# Substitutions in a minibinder against an archaeal DNA-binding protein

The target is a DNA-binding protein from Archaea, or possibly one domain of it.

Target sequence: MAPEDEGGEEAQDPRQRLYQQRMQQLQMEMKKKELLRRMLSDPAYERMMNVRLSNPELYEKVVQSLAYVAQSGKRMDKISDGQLYSLLGKMTEKRETSIEFRRK

Starting binder: HEEEGENGFYRFLFKIPENAHIMTIVLMIALGLVDEEELEQIEIILRENEDVSPEDLRYVLRAIDPNDPRARRFREFVERLLEERERRRRRQ

The two are predicted to dock like this:
């Protein structure tokens, strides 16, 4: 039994660590997609896959919030593409922020 | 006999992490999943949570169906709270 000076993380095989990280990422992806398939109509699901590519930050926020909506216990129909499109528009703004007036 | 079902929505709202709190409320309102009593519970949460920003309140306003007369009071509440929070932020 050899004592270790600093031991921190004994080296697990670097390949094993990378493999575990990849598996965790895959598992998270599968859970997100399963949630989206459960809550969204087919066209709405396709729209979210496009959002995942074009605006991954928004994708993650919407997925997280839908997970909590599912936990609310509320009965709901699948979200239609029109509903999703409207929600995404409300959550993103293309605005001219320099137009805000000041109060003084 | 009052079981916990009476406050189930309120408890659910308190379990949501703060970083997802507003977006989840926004989605539930926009999807029509909250009734008038639940909107009153949301008002309490928005007022008591000092970390709710003016940007968050603008998201809430956008979620409200402008044609739903039952949400009129809630909209007026959020507009007023937004003004108060914007005023506080501009103090510096």

All structures and effects on binding described here are computed predictions, not laboratory measurements.

## Trial 1: I16P+L27M+E83A

The binder with I16P+L27M+E83A is a far weaker predicted hit than the template, meaning the best design so far. Binder loop residue I16 rests on target Y68, while L27 in helix 2 sits among target S65, L66, V69, L87 and M91. E83 in helix 5 has no steady partner. The variant cannot be placed reliably. Proline may distort the loop, or methionine may fit the patch poorly, but their effects are not separated.

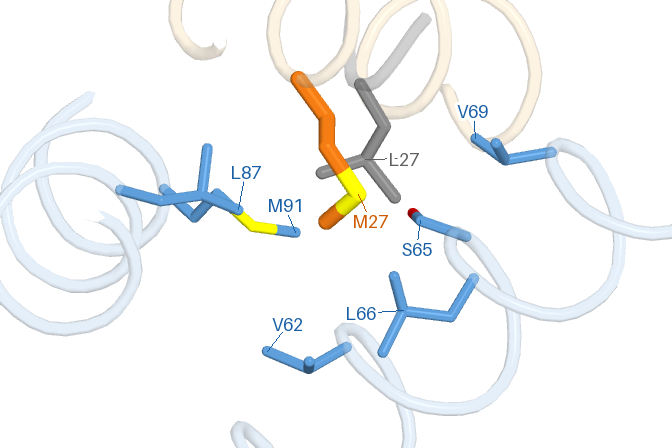
L27M beside target L66, V69, L87 and M91, with the old side chain gray, the new one orange and target residues blue. These views use one predicted model apiece and draw its polar contacts as dashes; the text follows the consensus of the predictions, so the two can differ.

## Trial 2: E38I

In the prediction, E38I appears to compromise binding severely. E38 in binder helix 3 forms a salt bridge with target K74. Isoleucine cannot pair with that charge, and no dependable complex emerges, suggesting that the bridge is an important anchor.

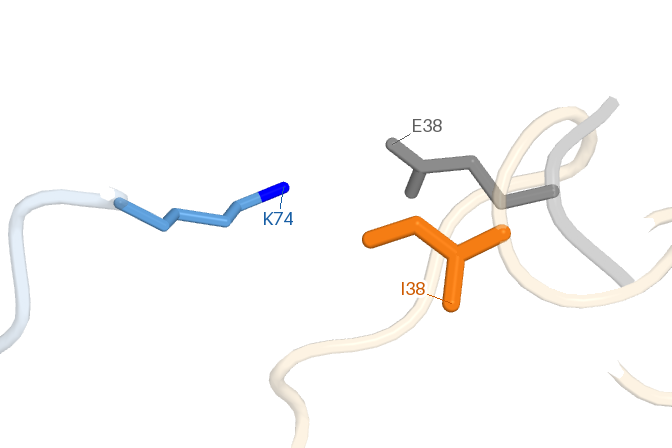
E38I with target K74.

## Trial 3: M23N+L27G+R62E

When introduced into this binder, M23N+L27G+R62E greatly impairs predicted binding. M23 in helix 2 lies against target S65 and M91, next to binder L27. R62 in helix 4 hydrogen-bonds to the backbone of target K90 and forms a salt bridge with target E93. The variant's position is uncertain. It loses hydrophobic surface and reverses a complementary charge, and either could be responsible.

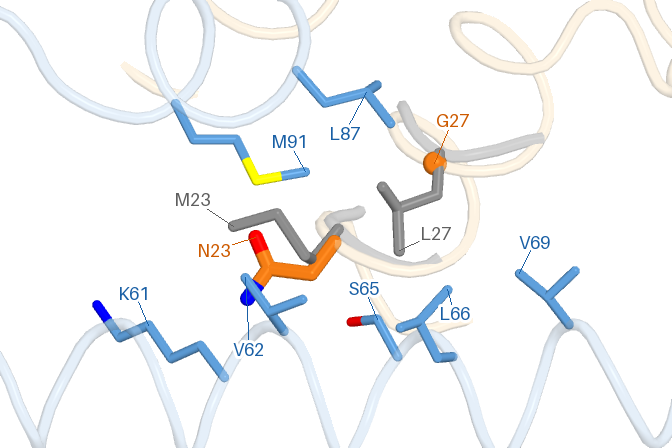
L27G and M23N overlaid on the earlier pose, near target S65, L87 and M91.

## Trial 4: R62T

The R62T variant's computed affinity for the target decreases sharply. Threonine is uncharged and probably too short to replace arginine's bonds to target E93 and the K90 backbone. This change alone leaves no convincing binding mode, which points to binder R62 as another anchor.

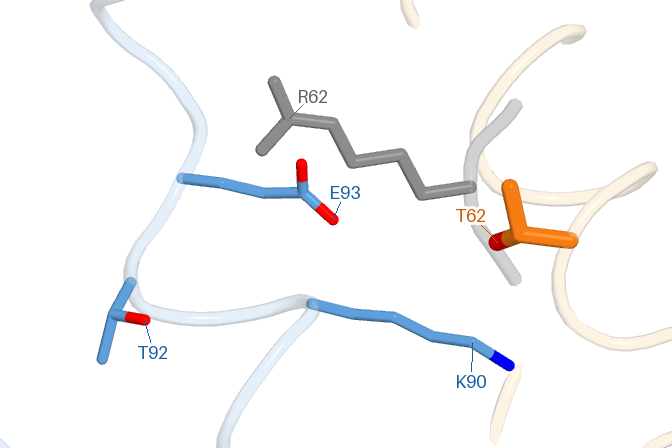
R62T with target K90, T92 and E93.

## Trial 5: F12L+L33Q+Y59Q

F12L+L33Q+Y59Q yields a binder expected to grip the target far less firmly than the template. F12 in helix 1 covers target Y68, Q71 and S72, and Y59 in helix 4 meets target M91. Loop residue L33 lies against target K74 and M76, with a backbone hydrogen bond to K74. The variant has no reliable placement. Each substitution reduces nonpolar surface, so none can be singled out.

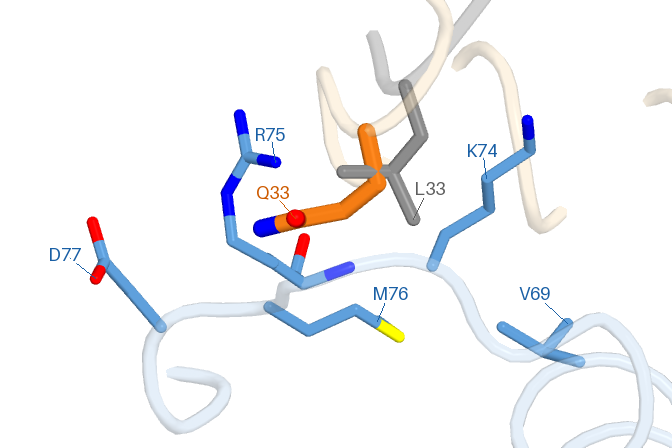
L33Q near target V69, K74 and M76.

## Trial 6: M23F+L27I+A63E

The binder is changed by M23F+L27I+A63E, and what follows is a predicted impairment of binding. Binder F23 keeps target M91 and trades S65 for K61 and K94. Binder I27 retains leucine's partners except S65. In helix 4, A63 only grazes target K90, whereas E63 forms a salt bridge with it, and binder R62 stops resting against that lysine. The added bridge is evidently not enough to make the combination favorable.

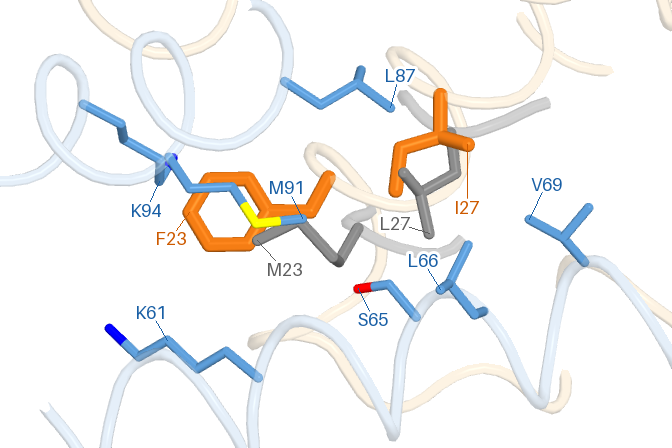
L27I and M23F among target K61, V69, L87, M91 and K94.

## Trial 7: L33K

The binder with L33K is a much weaker predicted hit than the template. A leucine nestled against target K74 and M76 becomes positively charged, and the complex is no longer well defined. Repulsion from K74 and poorer hydrophobic contact are both plausible causes.

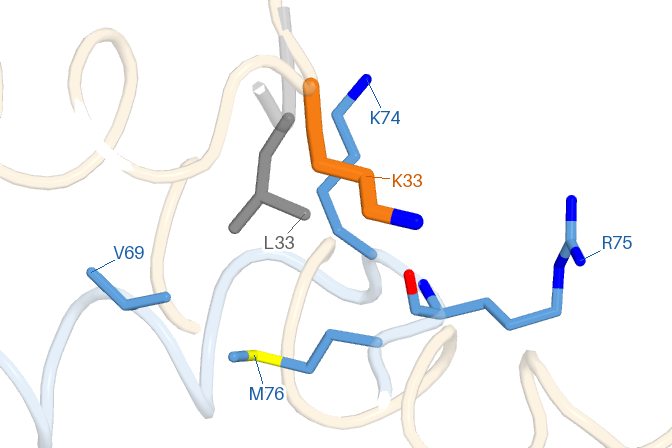
L33K overlaid on the earlier pose, beside target K74, R75 and M76.

## Trial 8: A20Q

As modelled, A20Q appears to compromise binding. Binder loop residue A20 touches target Q64 and Y68. Glutamine keeps both and adds a hydrogen bond to Q64, so the contacts do not explain the decline. The cost of ordering and desolvating a longer polar side chain may outweigh the bond.

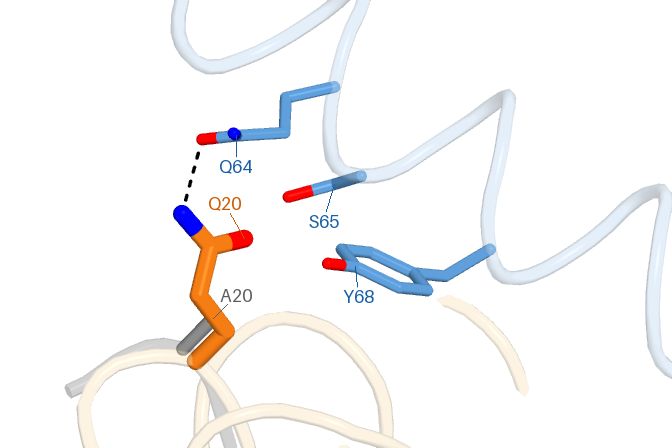
A20Q near target Q64 and Y68, with the old binder overlaid on the new pose.

## Trial 9: L27Q

Introducing L27Q strongly impairs predicted binding. Binder L27 faces a largely hydrophobic patch that includes target L66, V69, L87 and M91. With glutamine there, the binder finds no clear seat, probably because a polar amide is costly to bury against these side chains.

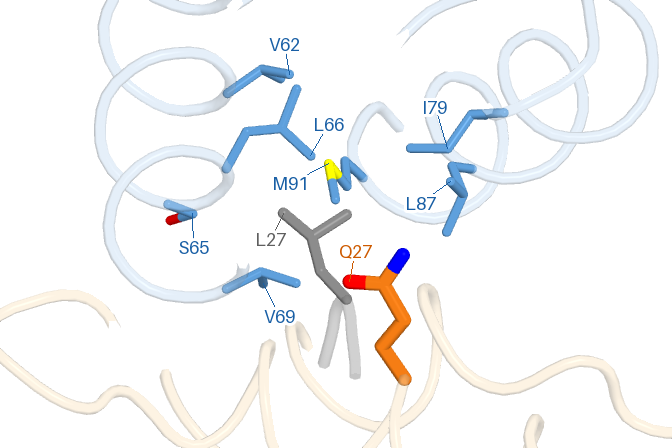
L27Q overlaid on the earlier pose, among target L66, V69, L87 and M91.

## Trial 10: G8E+I16L+Y59E

The G8E+I16L+Y59E variant's predicted affinity decreases. Position 8 in helix 1 has no steady target contact before or after, and L16 preserves the contact with target Y68. Binder E59 gives up target M91 and only brushes K94 and R95. Packing is also lost between binder A20 and target Q64, and between binder R62 and target K90. Removing the tyrosine ring is a plausible cause, though not an isolated one.

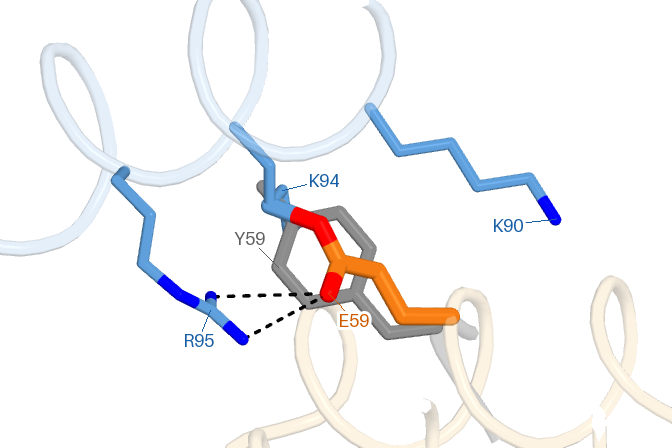
Y59E near target K90, K94 and R95, with the old binder overlaid on the new pose.

## Trial 11: M23D

M23D yields a binder predicted to grip the target more firmly, and it becomes the template. Binder D23 stays against target M91 but leaves S65, while binder L27 loses target L66 and M91. These losses do not explain the gain. Aspartate may suit the nearby positive charges of target K61 and K94, although it forms no salt bridge here.

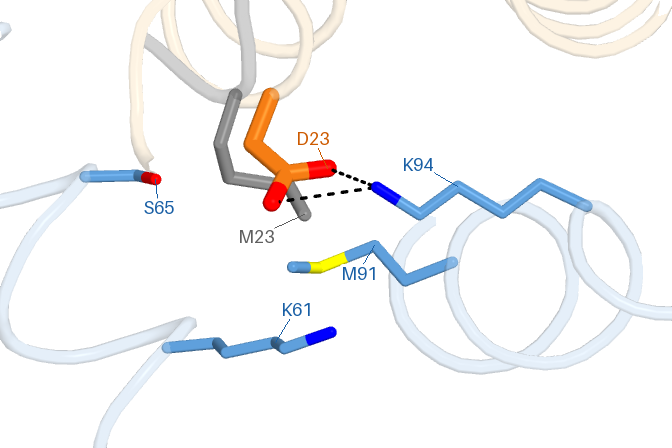
M23D with target K61, S65, M91 and K94.

## Trial 12: Y59M

The template is changed by Y59M, and a large predicted impairment follows. In this template, binder Y59 spans target K90, M91 and K94, whereas methionine reaches only M91. The pose shifts: binder D23 gains a salt bridge to target K61, L27 regains target L66, and R62 gains a hydrogen bond to the backbone of target G89. However, R62 loses its packing and salt bridge with target E93. The broad ring may help hold helix 4 where that bridge can form.

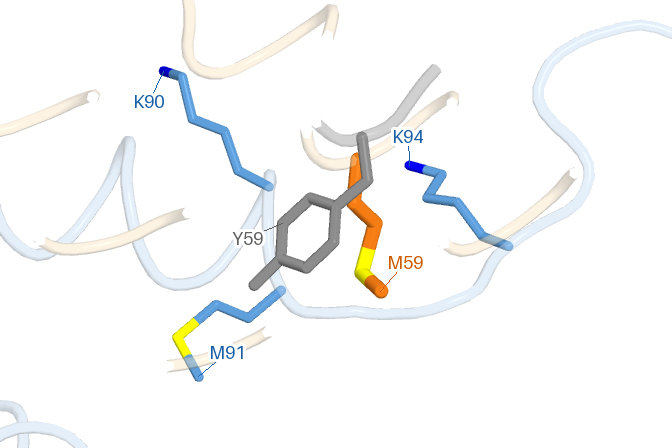
Y59M with target K90, M91 and K94.

## Trial 13: D23T

The binder with D23T is a far weaker computed hit than the template. The aspartate next to target M91 becomes neutral and branched, and no trustworthy pose remains. Lost charge may contribute, but neutral methionine supports a defined complex, so threonine's shape or lower helix propensity may matter too.

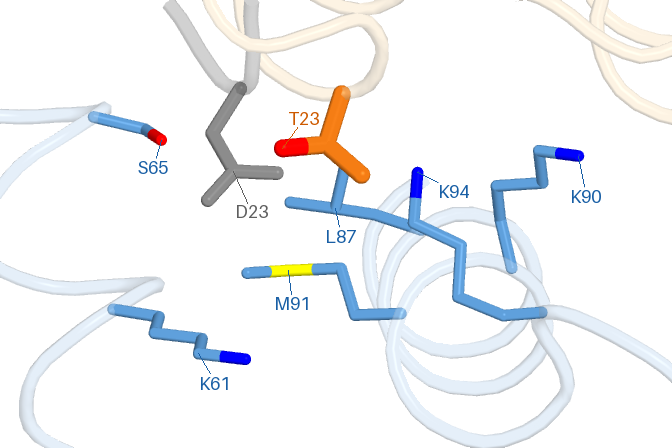
D23T near target K61, S65, M91 and K94.

## Trial 14: V34W+E55M+R58A

In the prediction, V34W+E55M+R58A appears to compromise binding badly. Loop residue V34 skims target K74. In helix 4, E55 hydrogen-bonds to target T97 and R58 has no steady target partner. The variant cannot be positioned with confidence. The lost hydrogen bond, tryptophan's bulk or a change within the binder could each contribute.

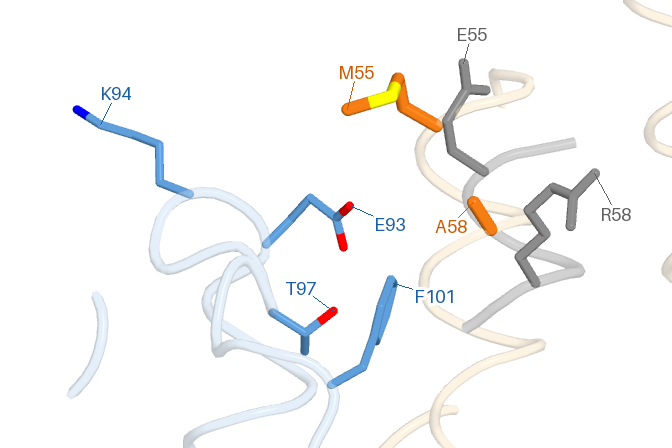
E55M and R58A with target E93, K94, T97 and F101.

## Trial 15: K15E+E38P+E86D

When introduced into the template, K15E+E38P+E86D greatly impairs modelled binding. K15 in helix 1 makes only glancing contact with target Y68, and E86 in helix 5 makes none that lasts. Proline at binder position 38 removes the charge that pairs with target K74 and may disrupt helix 3. The resulting uncertain pose echoes E38I, though the other substitutions may contribute.

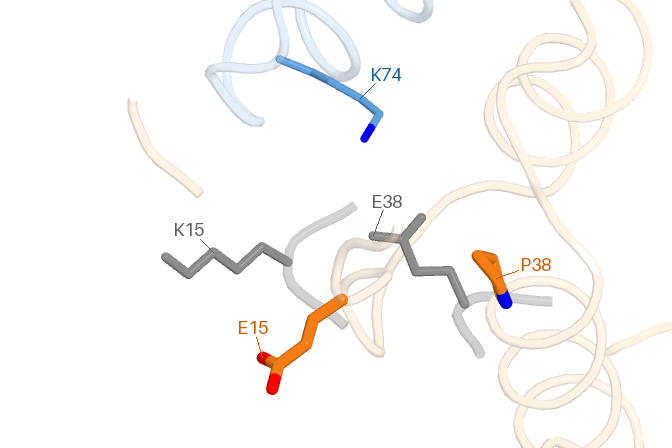
E38P and K15E with target K74.

## Trial 16: T24V+L27I+I45F

The T24V+L27I+I45F variant's predicted affinity increases greatly, and it becomes the template. In helix 2, T24 touches target Y68, while V24 reaches both Y68 and S65. Binder I27 keeps target V69 and L87 but releases S65. Position 45 in helix 3 has no steady target contact in either form. Elsewhere, binder N19 gains a hydrogen bond to target Q64, L31 gains target Q83, and A20 loses target Y68.

Replacing threonine's hydroxyl with a methyl may suit the Y68 ring, and F45 may alter the binder's own packing. No substitution earns the credit alone, and L27I also appears in the unfavorable combination of trial 6.

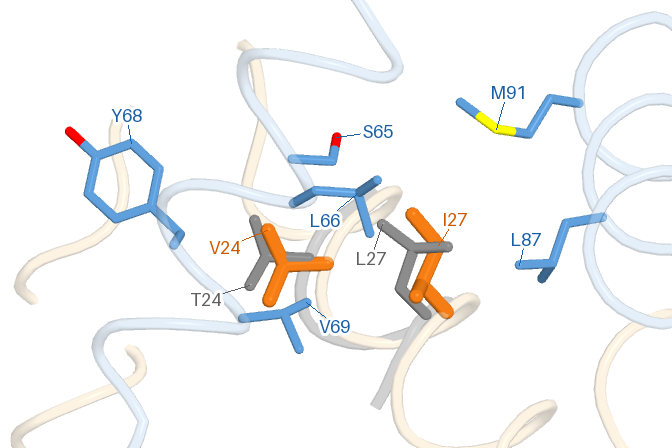
L27I and T24V among target S65, Y68, V69 and L87.

## Trial 17: P17Y+D23Q+Q92W

P17Y+D23Q+Q92W yields a binder expected to grip much less firmly than the template. Loop residue P17 rests on target Y68, but Y17 finds no steady partner. Binder Q23 exchanges contact with target M91 for a hydrogen bond to S65, and the binder's terminal position 92 remains without steady contact. Binder H21 now engages target Q64 and Y68, while N19 and A20 lose their hold on target Q64 and I27 loses target V69. This suggests a local rearrangement whose new bonds do not repay its losses.

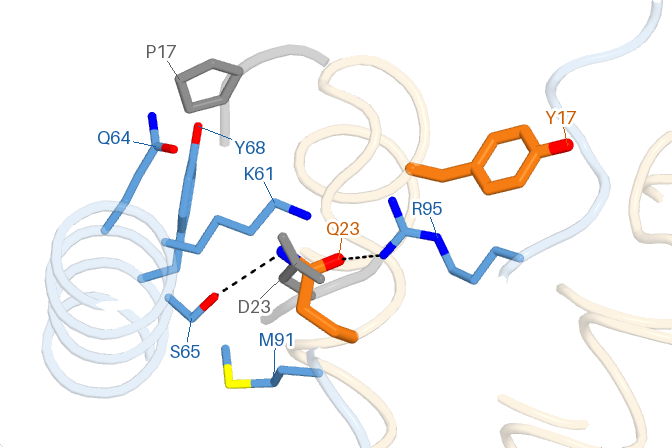
D23Q and P17Y near target Q64, S65, Y68 and M91.

## Trial 18: I27Y+Y59E+R62N

The binder is changed by I27Y+Y59E+R62N, and severe impairment of predicted binding follows. Tyrosine may crowd the site that binder I27 fills at target V69 and L87. Y59E removes the ring lying on target K90 and M91, and R62N removes the charge paired with target E93. No reliable complex emerges, in line with earlier single substitutions at 59 and 62.

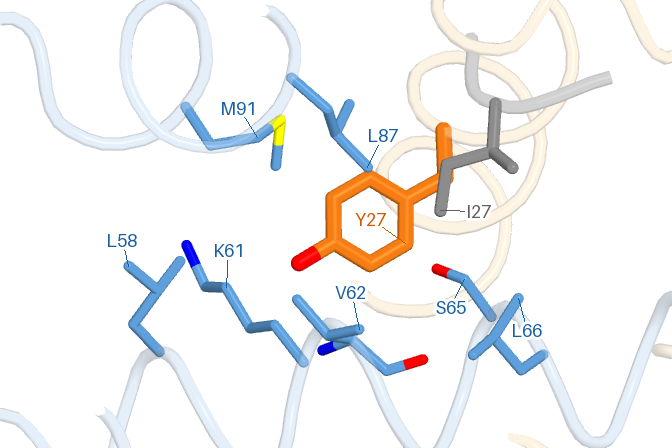
I27Y among target V62, S65, L66, L87 and M91.

## Final design: M23D+T24V+L27I+I45F

The best design overall comes from trial 16 and carries M23D forward from trial 11. Its predicted binding is far better than that of the starting binder, and its interface is modelled with confidence.

Final sequence: HEEEGENGFYRFLFKIPENAHIDVIVIMIALGLVDEEELEQIEIFLRENEDVSPEDLRYVLRAIDPNDPRARRFREFVERLLEERERRRRRQ

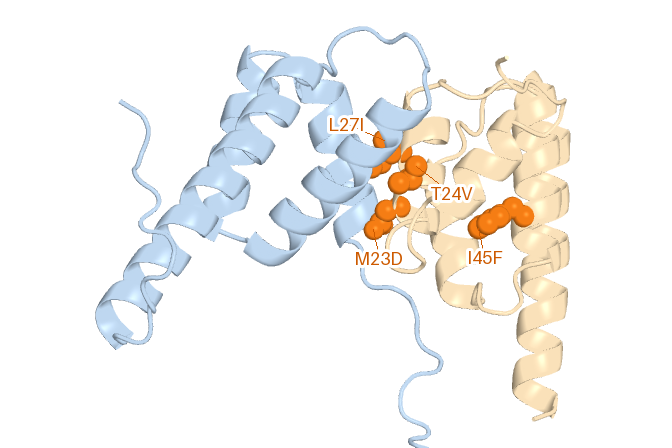
The final complex, with the target pale blue, the binder pale orange and side chains that differ from the start as orange spheres.

## What the predictions favor against this target

The predictions favor a nonpolar face on binder helix 2. V24 meets target S65 and Y68, I27 meets target V69 and L87, and M28 and L31 extend the face toward target K74 and I79. Leucine or isoleucine is accommodated at 27, while glutamine is strongly disfavored. At binder position 23, aspartate is preferred to methionine or threonine. Binder F12, I16 and P17 surround target Y68, though none is tested alone, and nearby position 20 does better with alanine than glutamine.

Around that face, target K74 favors a binder with acidic E38 and hydrophobic L33. Target K90, M91 and E93 favor the aromatic Y59 and long, positive R62 of binder helix 4, where E55 and D56 also engage target R95.

The predictions argue against removing the charge at binder position 38 or 62, placing lysine at 33, or giving up the ring at 59. They also caution against trading established contacts for a new hydrogen bond or salt bridge, since several variants gain one and are still expected to bind more weakly.